Q: The target is a bacterial antitoxin Xre/MbcA/ParS-like toxin-binding domain-containing protein, possibly just one domain of it: MACRIMPSGTMHTGSSPMENIKELTKFMGGRSVVGTPKSDFEFIKIIRNGLPSKVIGCVVNSSAISEDVITNSLRIAKRTAARRKATATKLKPAESELIYRFSKVLVTATAILGDRDKARAWLLTENRALYGNRPIELLDTAIGFEDVKDVLYRIEYGVYS

The starting design is a 63-residue minibinder: ESLEEAIEFLRAVARRALRAIRSGESLRQYVRILREYRKRFADLSPSITDILDDYLNVVEQVL

Folding the sequences together gives this model.
Amino acid sequence: MACRIMPSGTMHTGSSPMENIKELTKFMGGRSVVGTPKSDFEFIKIIRNGLPSKVIGCVVNSSAISEDVITNSLRIAKRTAARRKATATKLKPAESELIYRFSKVLVTATAILGDRDKARAWLLTENRALYGNRPIELLDTAIGFEDVKDVLYRIEYGVYS
Amino acid sequence: ESLEEAIEFLRAVARRALRAIRSGESLRQYVRILREYRKRFADLSPSITDILDDYLNVVEQVL
């Protein structure tokens, strides 16, 4: 894994496009769903504890991507997702991680590309740098998630090298 | 015109393309330039062509 050196002088009024906790929290349904994490690190505890099942509806609404597309691409069984919603039980940590990855990528792409429609199109379109896969299809593994983030990093920062 | 100068030109084009994507300005000129350079550098370093492909994937899907 290549180490990337960011320019120093890191006082930003907002987060970088790669770290936008406020937008991520809002995307995932706000305080009632994810609490008030101050950093990606604080999301670790939230994921380990399990997200409320209503997070699925929240990310569907925020992304305008259907639940079927999201759950199929993330390899979350439809029966499992339906049961979680019907019983109002929390998602398992593994399911919560997948929803977090999806949300993180789409929020990041939105910040980089300037609007949600462009980010959604990018997420759902076959990508040469990802071996012809759609970015959303690669989020079910840690390696795929890192590859998708690397593409976004290169788009935002590749002109600095 | 060295390889280094060509890379610097591509960086400037890519930066302008990203700004145009964000602002909704026309991307036609940038797509044309990026495609031409992708052809010219097809057999060069993957690090150059990967960056070109990243930007082309974005600008072409917005058209």

How does it sit on the target?

A: All structures and outcomes here are computed predictions, and none comes from an experiment. The binder uses helices 1 and 3. Its Leu18, Tyr55 and Val58 gather around target Ile155, while salt bridges link binder Arg22 to target Glu156, binder Asp54 to target Arg154, and binder Asp53 and Glu60 to target Arg128.

Q: The first candidate changes binder isoleucine 51 to leucine. On helix 3, Ile51 only grazes target Arg154 and Gly158. Could this weaken the interaction?

A: Unlikely; predicted binding stays similar, so the starting design stands. Leucine grazes the same residues, and added contacts from binder Arg15 and Tyr55 to target Val159 bring no evident benefit.

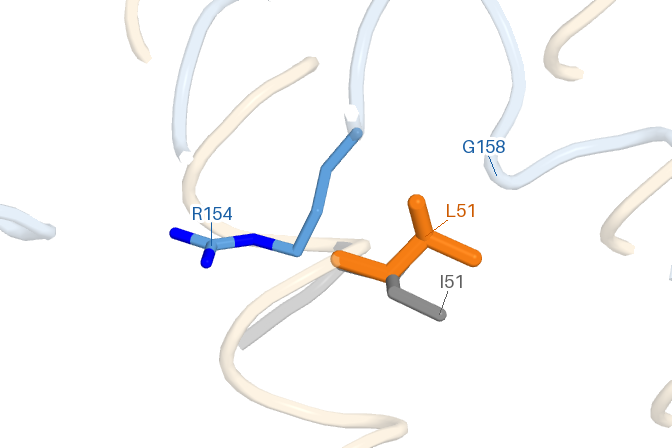
Isoleucine 51 to leucine, with the old side chain gray, the new one orange, and target Arg154 and Gly158 blue. These views use one predicted model apiece and draw its polar contacts as dashes; the text goes by what most predictions agree on, which may be fewer bonds.

Q: Binder Ser23, on helix 1, has no lasting target contact. Is serine 23 to arginine an improvement?

A: No, it is predicted to be on par and isn't kept. Arginine finds no steady partner either, which probably explains the result.

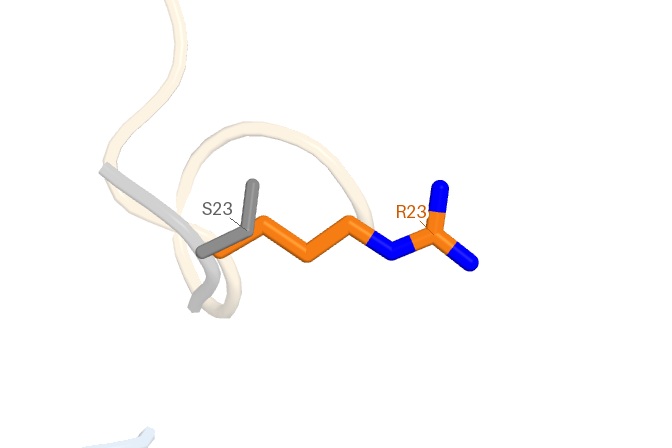
Serine 23 to arginine, with no target residue near enough to draw.

Q: Binder Arg11 rests against target Val159, and binder Asp54 pairs with target Arg154. Is binding worse or better with arginine 11 to isoleucine plus aspartate 54 to tyrosine?

A: Worse, by prediction, so both are dropped. No reliable bound arrangement emerges. Tyrosine may be too bulky here, but either substitution could be responsible.

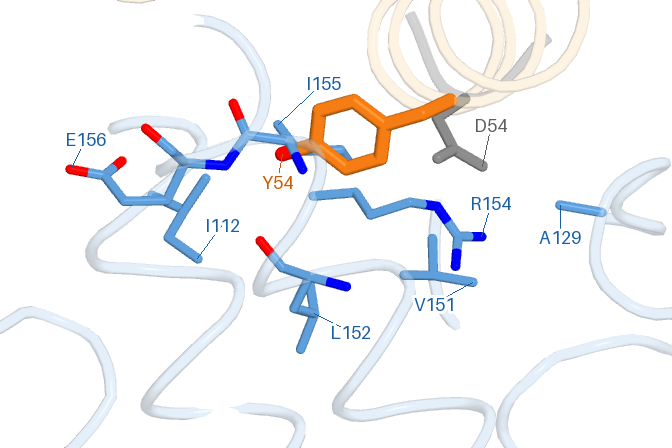
Aspartate 54 to tyrosine, overlaid on the earlier pose near target Val151, Arg154 and Ile155.

Q: Binder Arg22 hydrogen-bonds to the target's Ile112 backbone and pairs with its Glu156. Binder Gln61 touches target Trp122 and hydrogen-bonds to target Thr125. Would arginine 22 to valine with glutamine 61 to lysine make a stronger or weaker candidate?

A: Weaker, the prediction suggests, and it is set aside. Its placement is uncertain. Valine cannot reproduce arginine's polar contacts, though the lysine may also contribute.

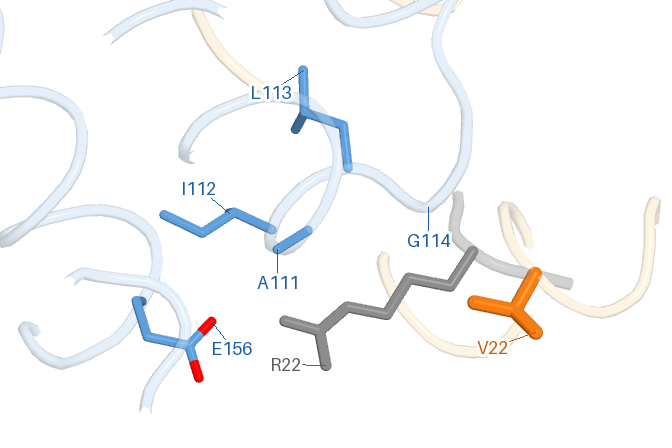
Arginine 22 to valine, overlaid on the earlier pose near target Ile112 and Glu156.

Q: A quick check on glutamine 61 to leucine alone, at that same spot by target Trp122 and Thr125: gain, loss or wash?

A: A predicted gain, making this the best design so far. Leu61 lies against target Ala121, Trp122 and Thr125, and binder Asn57 adds a hydrogen bond to the target's Arg128 backbone. Nonpolar packing apparently suits this patch better than glutamine's hydrogen bond.

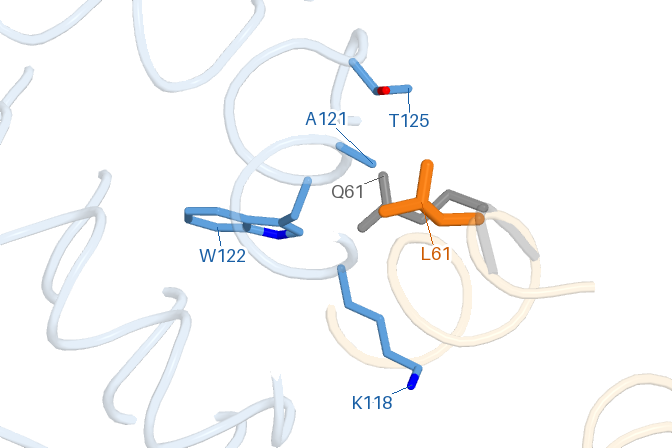
Glutamine 61 to leucine beside target Ala121, Trp122 and Thr125.

Q: Binder Val58 sits against target Leu113. What should valine 58 to aspartate do to complex formation?

A: It is predicted to be strongly disfavoured, so valine stays. There is no dependable pose to inspect, but burying a charge among hydrophobic residues is probably costly.

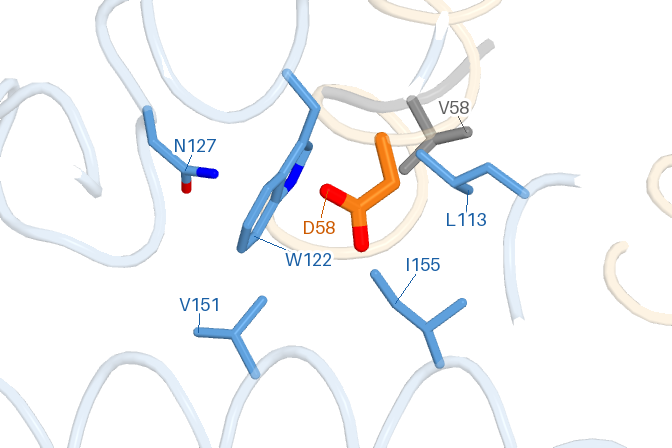
Valine 58 to aspartate, overlaid on the earlier pose near target Leu113, Trp122 and Ile155.

Q: Binder Asp54 pairs with target Arg154. Binder Tyr55 hydrogen-bonds to the target backbone at Arg154 and Ile155 and touches target Ile155 and Val159. Could aspartate 54 to arginine with tyrosine 55 to histidine weaken the interaction?

A: Yes, predicted binding falls sharply, and neither is kept. With no trustworthy pose, the cause is unclear. Arginine might crowd or repel target Arg154, and histidine might cover less surface than tyrosine.

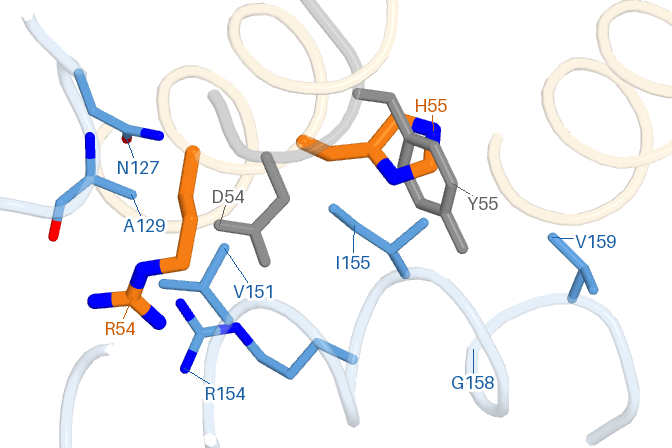
Aspartate 54 to arginine and tyrosine 55 to histidine, overlaid on the earlier pose near target Arg154, Ile155 and Val159.

Q: Binder Val62, ending helix 3, touches target Lys118. Does valine 62 to asparagine improve on the best design so far?

A: Yes, it is a predicted improvement and carries forward. Asn62 still touches that lysine, while binder Asn57 loses its packing against target Arg128. A polar amide may suit a charged neighbour, but the contacts don't explain the gain.

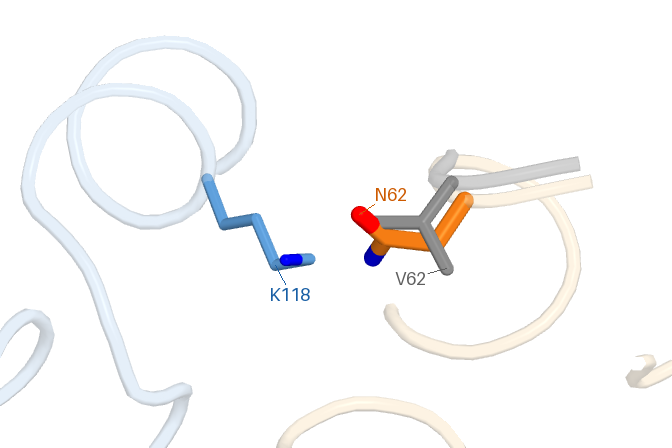
Valine 62 to asparagine beside target Lys118.

Q: Binder Arg22 holds target Ile112 and Glu156, while binder Asp54 meets target Arg154 and Ile155. Is binding worse or better with arginine 22 to lysine and aspartate 54 to glutamate?

A: Far worse in the prediction, so the pair is discarded. The binder has no convincing placement. Both charges are preserved, suggesting that length or hydrogen-bond geometry matters at one or both positions.

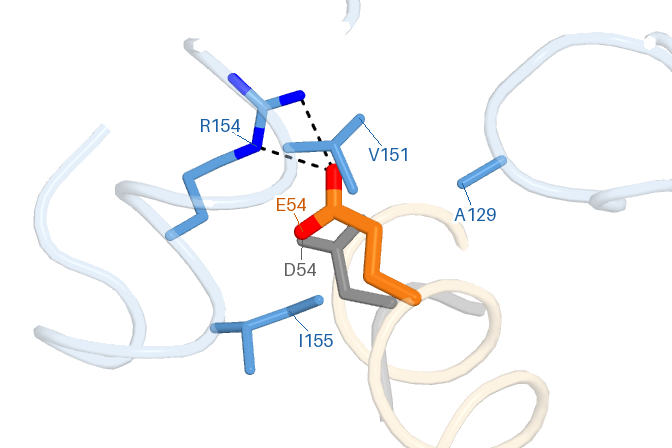
Aspartate 54 to glutamate near target Val151, Arg154 and Ile155.

Q: Neither binder Ala14, on helix 1, nor Asp50, on helix 3, consistently touches the target. Would alanine 14 to asparagine with aspartate 50 to leucine be stronger or weaker?

A: Stronger, it seems from the modelling, and this becomes the best design so far. Asn14 hydrogen-bonds to target Tyr160, Leu50 settles against target Ala129 and Arg154, and binder Val58 picks up target Trp122. The broader interface probably helps, though neither substitution can take sole credit.

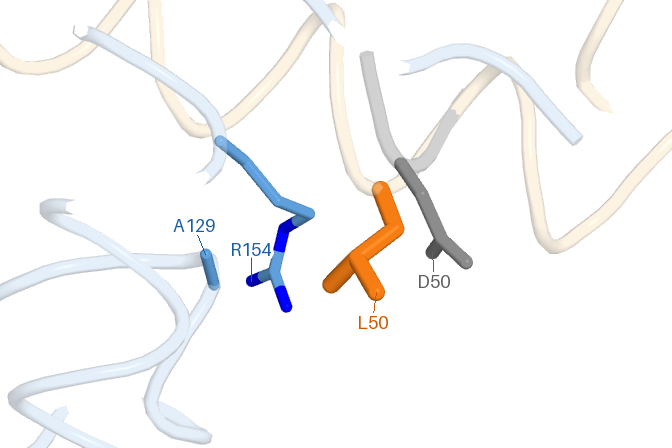
Aspartate 50 to leucine beside target Ala129 and Arg154.

Q: Binder Ile51 now nestles against target Arg154, Val159 and Tyr160. Isoleucine 51 to leucine in this setting: gain, loss or wash?

A: A large predicted loss, so it isn't adopted. Leu51 contacts target Gly158 instead, and binder Tyr55 loses its hydrogen bonds to the target backbone, although binder Asn14 gains one. The same substitution is neutral in the starting design, so its effect seems to depend on its neighbours.

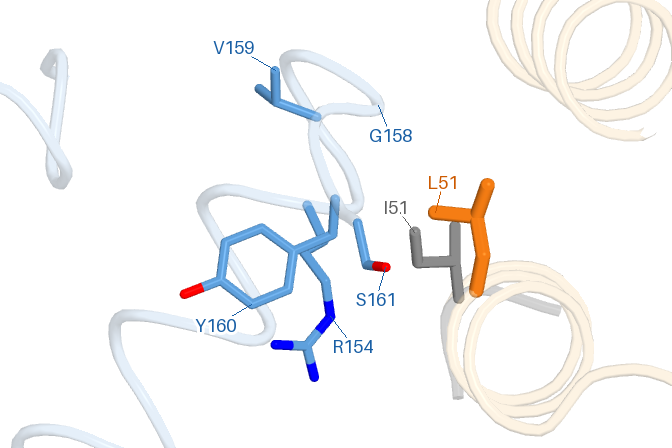
Isoleucine 51 to leucine near target Arg154, Gly158, Val159 and Tyr160.

Q: Binder Ser47, on helix 3, hydrogen-bonds to the backbone of target Ser161. What is the forecast for serine 47 to arginine?

A: Complex formation is predicted to be much less favourable, so serine stays. Arg47 merely brushes target Tyr160, binder Leu50 leaves target Ala129, and binder Tyr55 loses its bonds to the target backbone. The long side chain may shift how the helix sits.

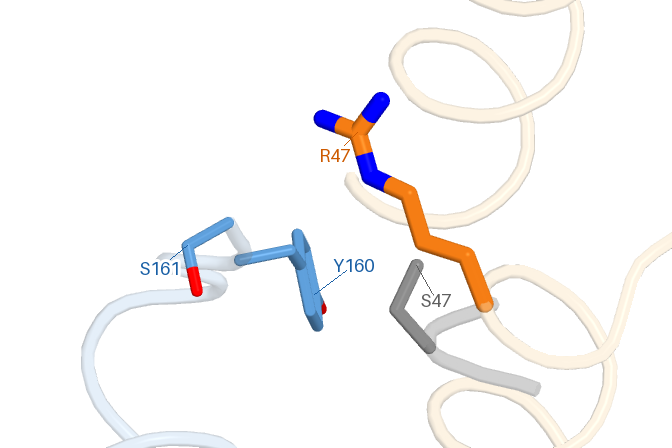
Serine 47 to arginine near target Tyr160 and Ser161.

Q: Binder Ile7, on helix 1, leans on target Tyr160. Could isoleucine 7 to arginine, together with serine 47 to arginine, weaken the interaction?

A: Unlikely; modelled binding stays similar, and the best design so far stands. Arg7 skims target Tyr160, Arg47 skims target Ser161, and other contacts hold. Arg7 apparently offsets the cost of Arg47, though these faint contacts don't show how.

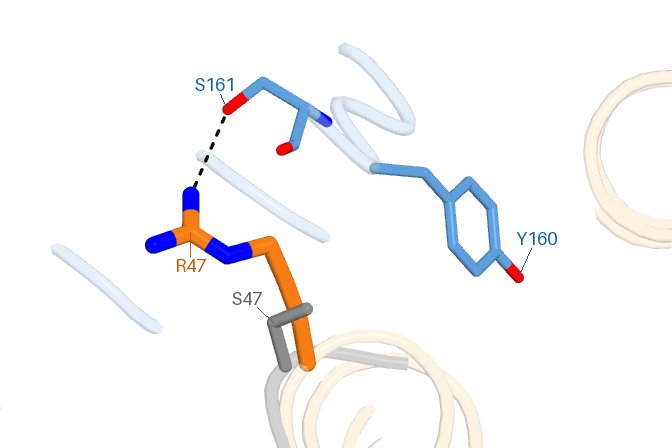
Serine 47 to arginine in the paired candidate, with target Tyr160 and Ser161.

Q: What about serine 47 to arginine with isoleucine 51 to leucine? The serine bonds to target Ser161, and the isoleucine meets target Arg154, Val159 and Tyr160. Is that an improvement?

A: No, it is predicted to be a big step backward and is dropped. Arg47 rests on target Tyr160, but binder Ile7 loses that contact and Leu51 has no steady partner. Neither substitution seems to compensate for the other.

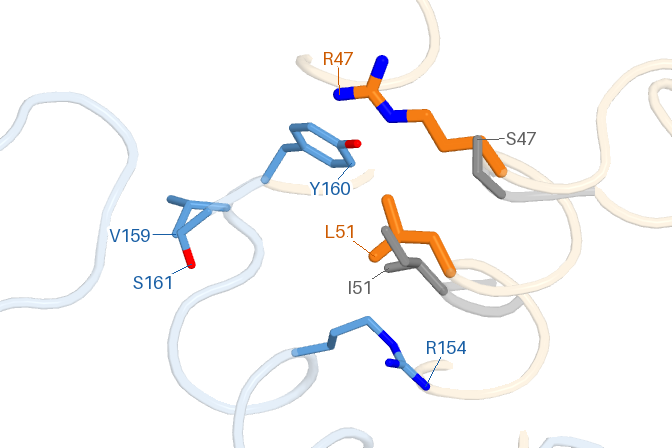
Serine 47 to arginine and isoleucine 51 to leucine near target Arg154, Val159, Tyr160 and Ser161.

Q: The binder's terminal Leu63 makes no lasting target contact. Is binding worse or better when leucine 63 to alanine accompanies isoleucine 51 to leucine?

A: Much worse, as computed, so this isn't kept. Leu51 touches target Gly158 and Val159, while Ala63 stays free. Changes elsewhere match those with Leu51 alone, which probably drives the loss.

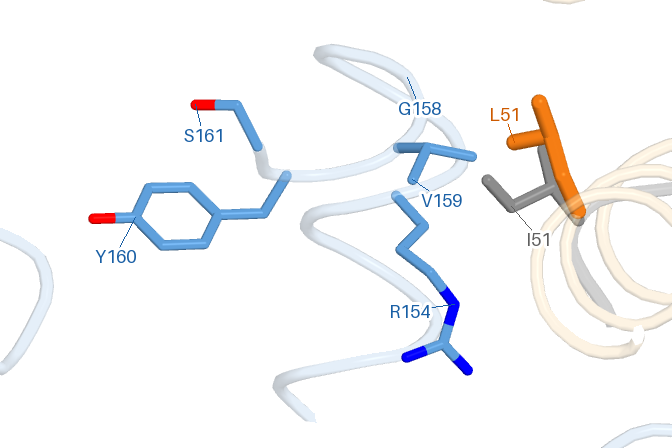
Isoleucine 51 to leucine, with target Arg154 and Gly158 through Ser161.

Q: Binder Asp54 touches target Ile155 and forms a salt bridge with target Arg154, which binder Ile51 also contacts. Would aspartate 54 to serine with isoleucine 51 to leucine be stronger or weaker?

A: Stronger, according to the prediction, and both carry forward. Leu51 meets target Arg154 and Gly158, and Ser54 touches that arginine without a salt bridge. Binder Arg11 and Asn14 gain hydrogen bonds to the target backbone, while binder Tyr55 and Asn57 lose theirs. Since Leu51 alone fares badly, serine makes the difference here, perhaps by leaving room for the interface to resettle.

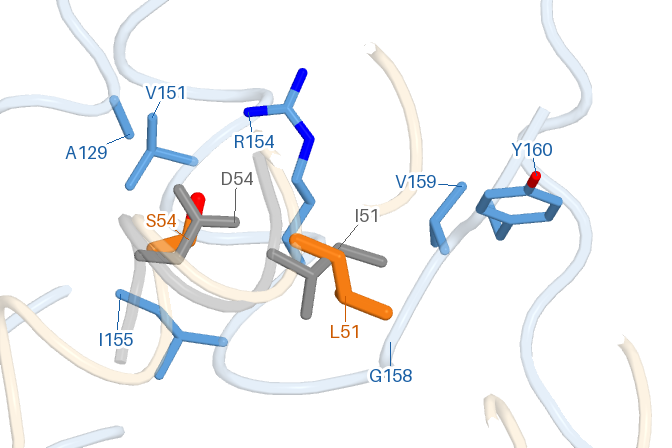
Aspartate 54 to serine and isoleucine 51 to leucine near target Arg154, Ile155 and Gly158.

Q: Binder Tyr55 now simply lies against target Ile155. Tyrosine 55 to methionine: gain, loss or wash?

A: A predicted wash, so tyrosine stays. Methionine covers the same isoleucine while some contacts elsewhere are traded, suggesting that hydrophobic packing is enough here.

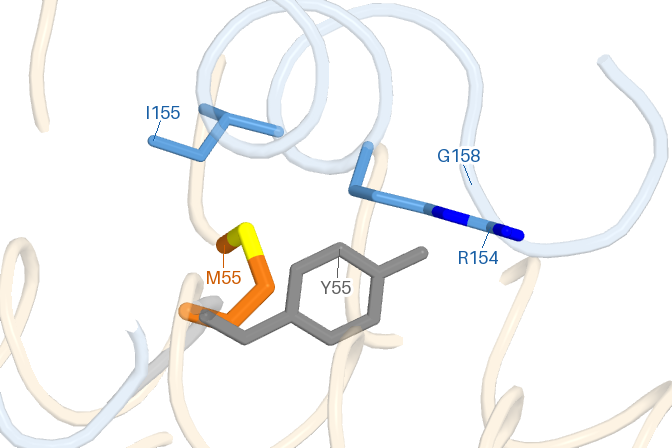
Tyrosine 55 to methionine beside target Arg154, Ile155 and Gly158.

Q: Binder Thr49, on helix 3, has no stable target contact. How should threonine 49 to valine affect complex formation?

A: It is predicted to have little effect and isn't adopted. Valine makes no steady contact either, so the position probably lies outside the interface.

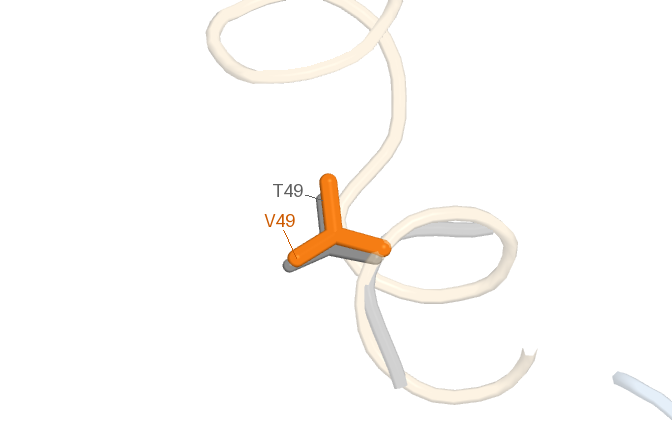
Threonine 49 to valine, with no target residue close enough to show.

Q: Which design is best overall?

A: The one carrying Asn14, Leu50, Leu51, Ser54, Leu61 and Asn62. It is predicted to bind far better than the start, with a confidently modelled interface.

Its sequence is: ESLEEAIEFLRAVNRRALRAIRSGESLRQYVRILREYRKRFADLSPSITLLLDSYLNVVELNL

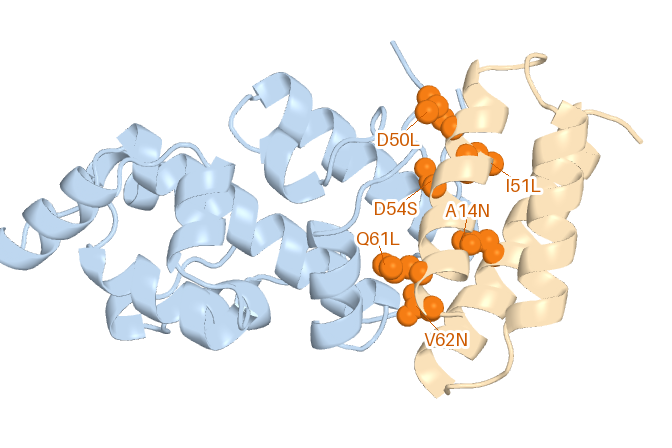
The whole final complex, with the target pale blue, the binder pale orange, and side chains that differ from the start as orange spheres.

Q: What does this target want from a binder?

A: The predictions favour a hydrophobic centre, with binder Leu18, Val58 and tyrosine or methionine at 55 around target Ile155. Leucines extend it: binder Leu61 against target Ala121, Trp122 and Thr125, and binder Leu50 against target Ala129 and Arg154.

Around that centre they favour polar side chains. Binder Arg11, Asn14 and Arg22 bond to the target backbone at Gly158, Ile155 and Ile112, respectively. Binder Arg22 and Asp53 pair with target Glu156 and Arg128, binder Asn57 bonds to target Trp122 and Asn127, and binder Asn62 sits beside target Lys118.

They disfavour aspartate at binder position 58, and arginine at 47 unless Arg7 accompanies it. Candidates that replace Arg22 or enlarge residue 54 also fare poorly, though each carries a second substitution. Positions 51 and 54 are best chosen together, since leucine at 51 features in a predicted gain only alongside the small serine at 54.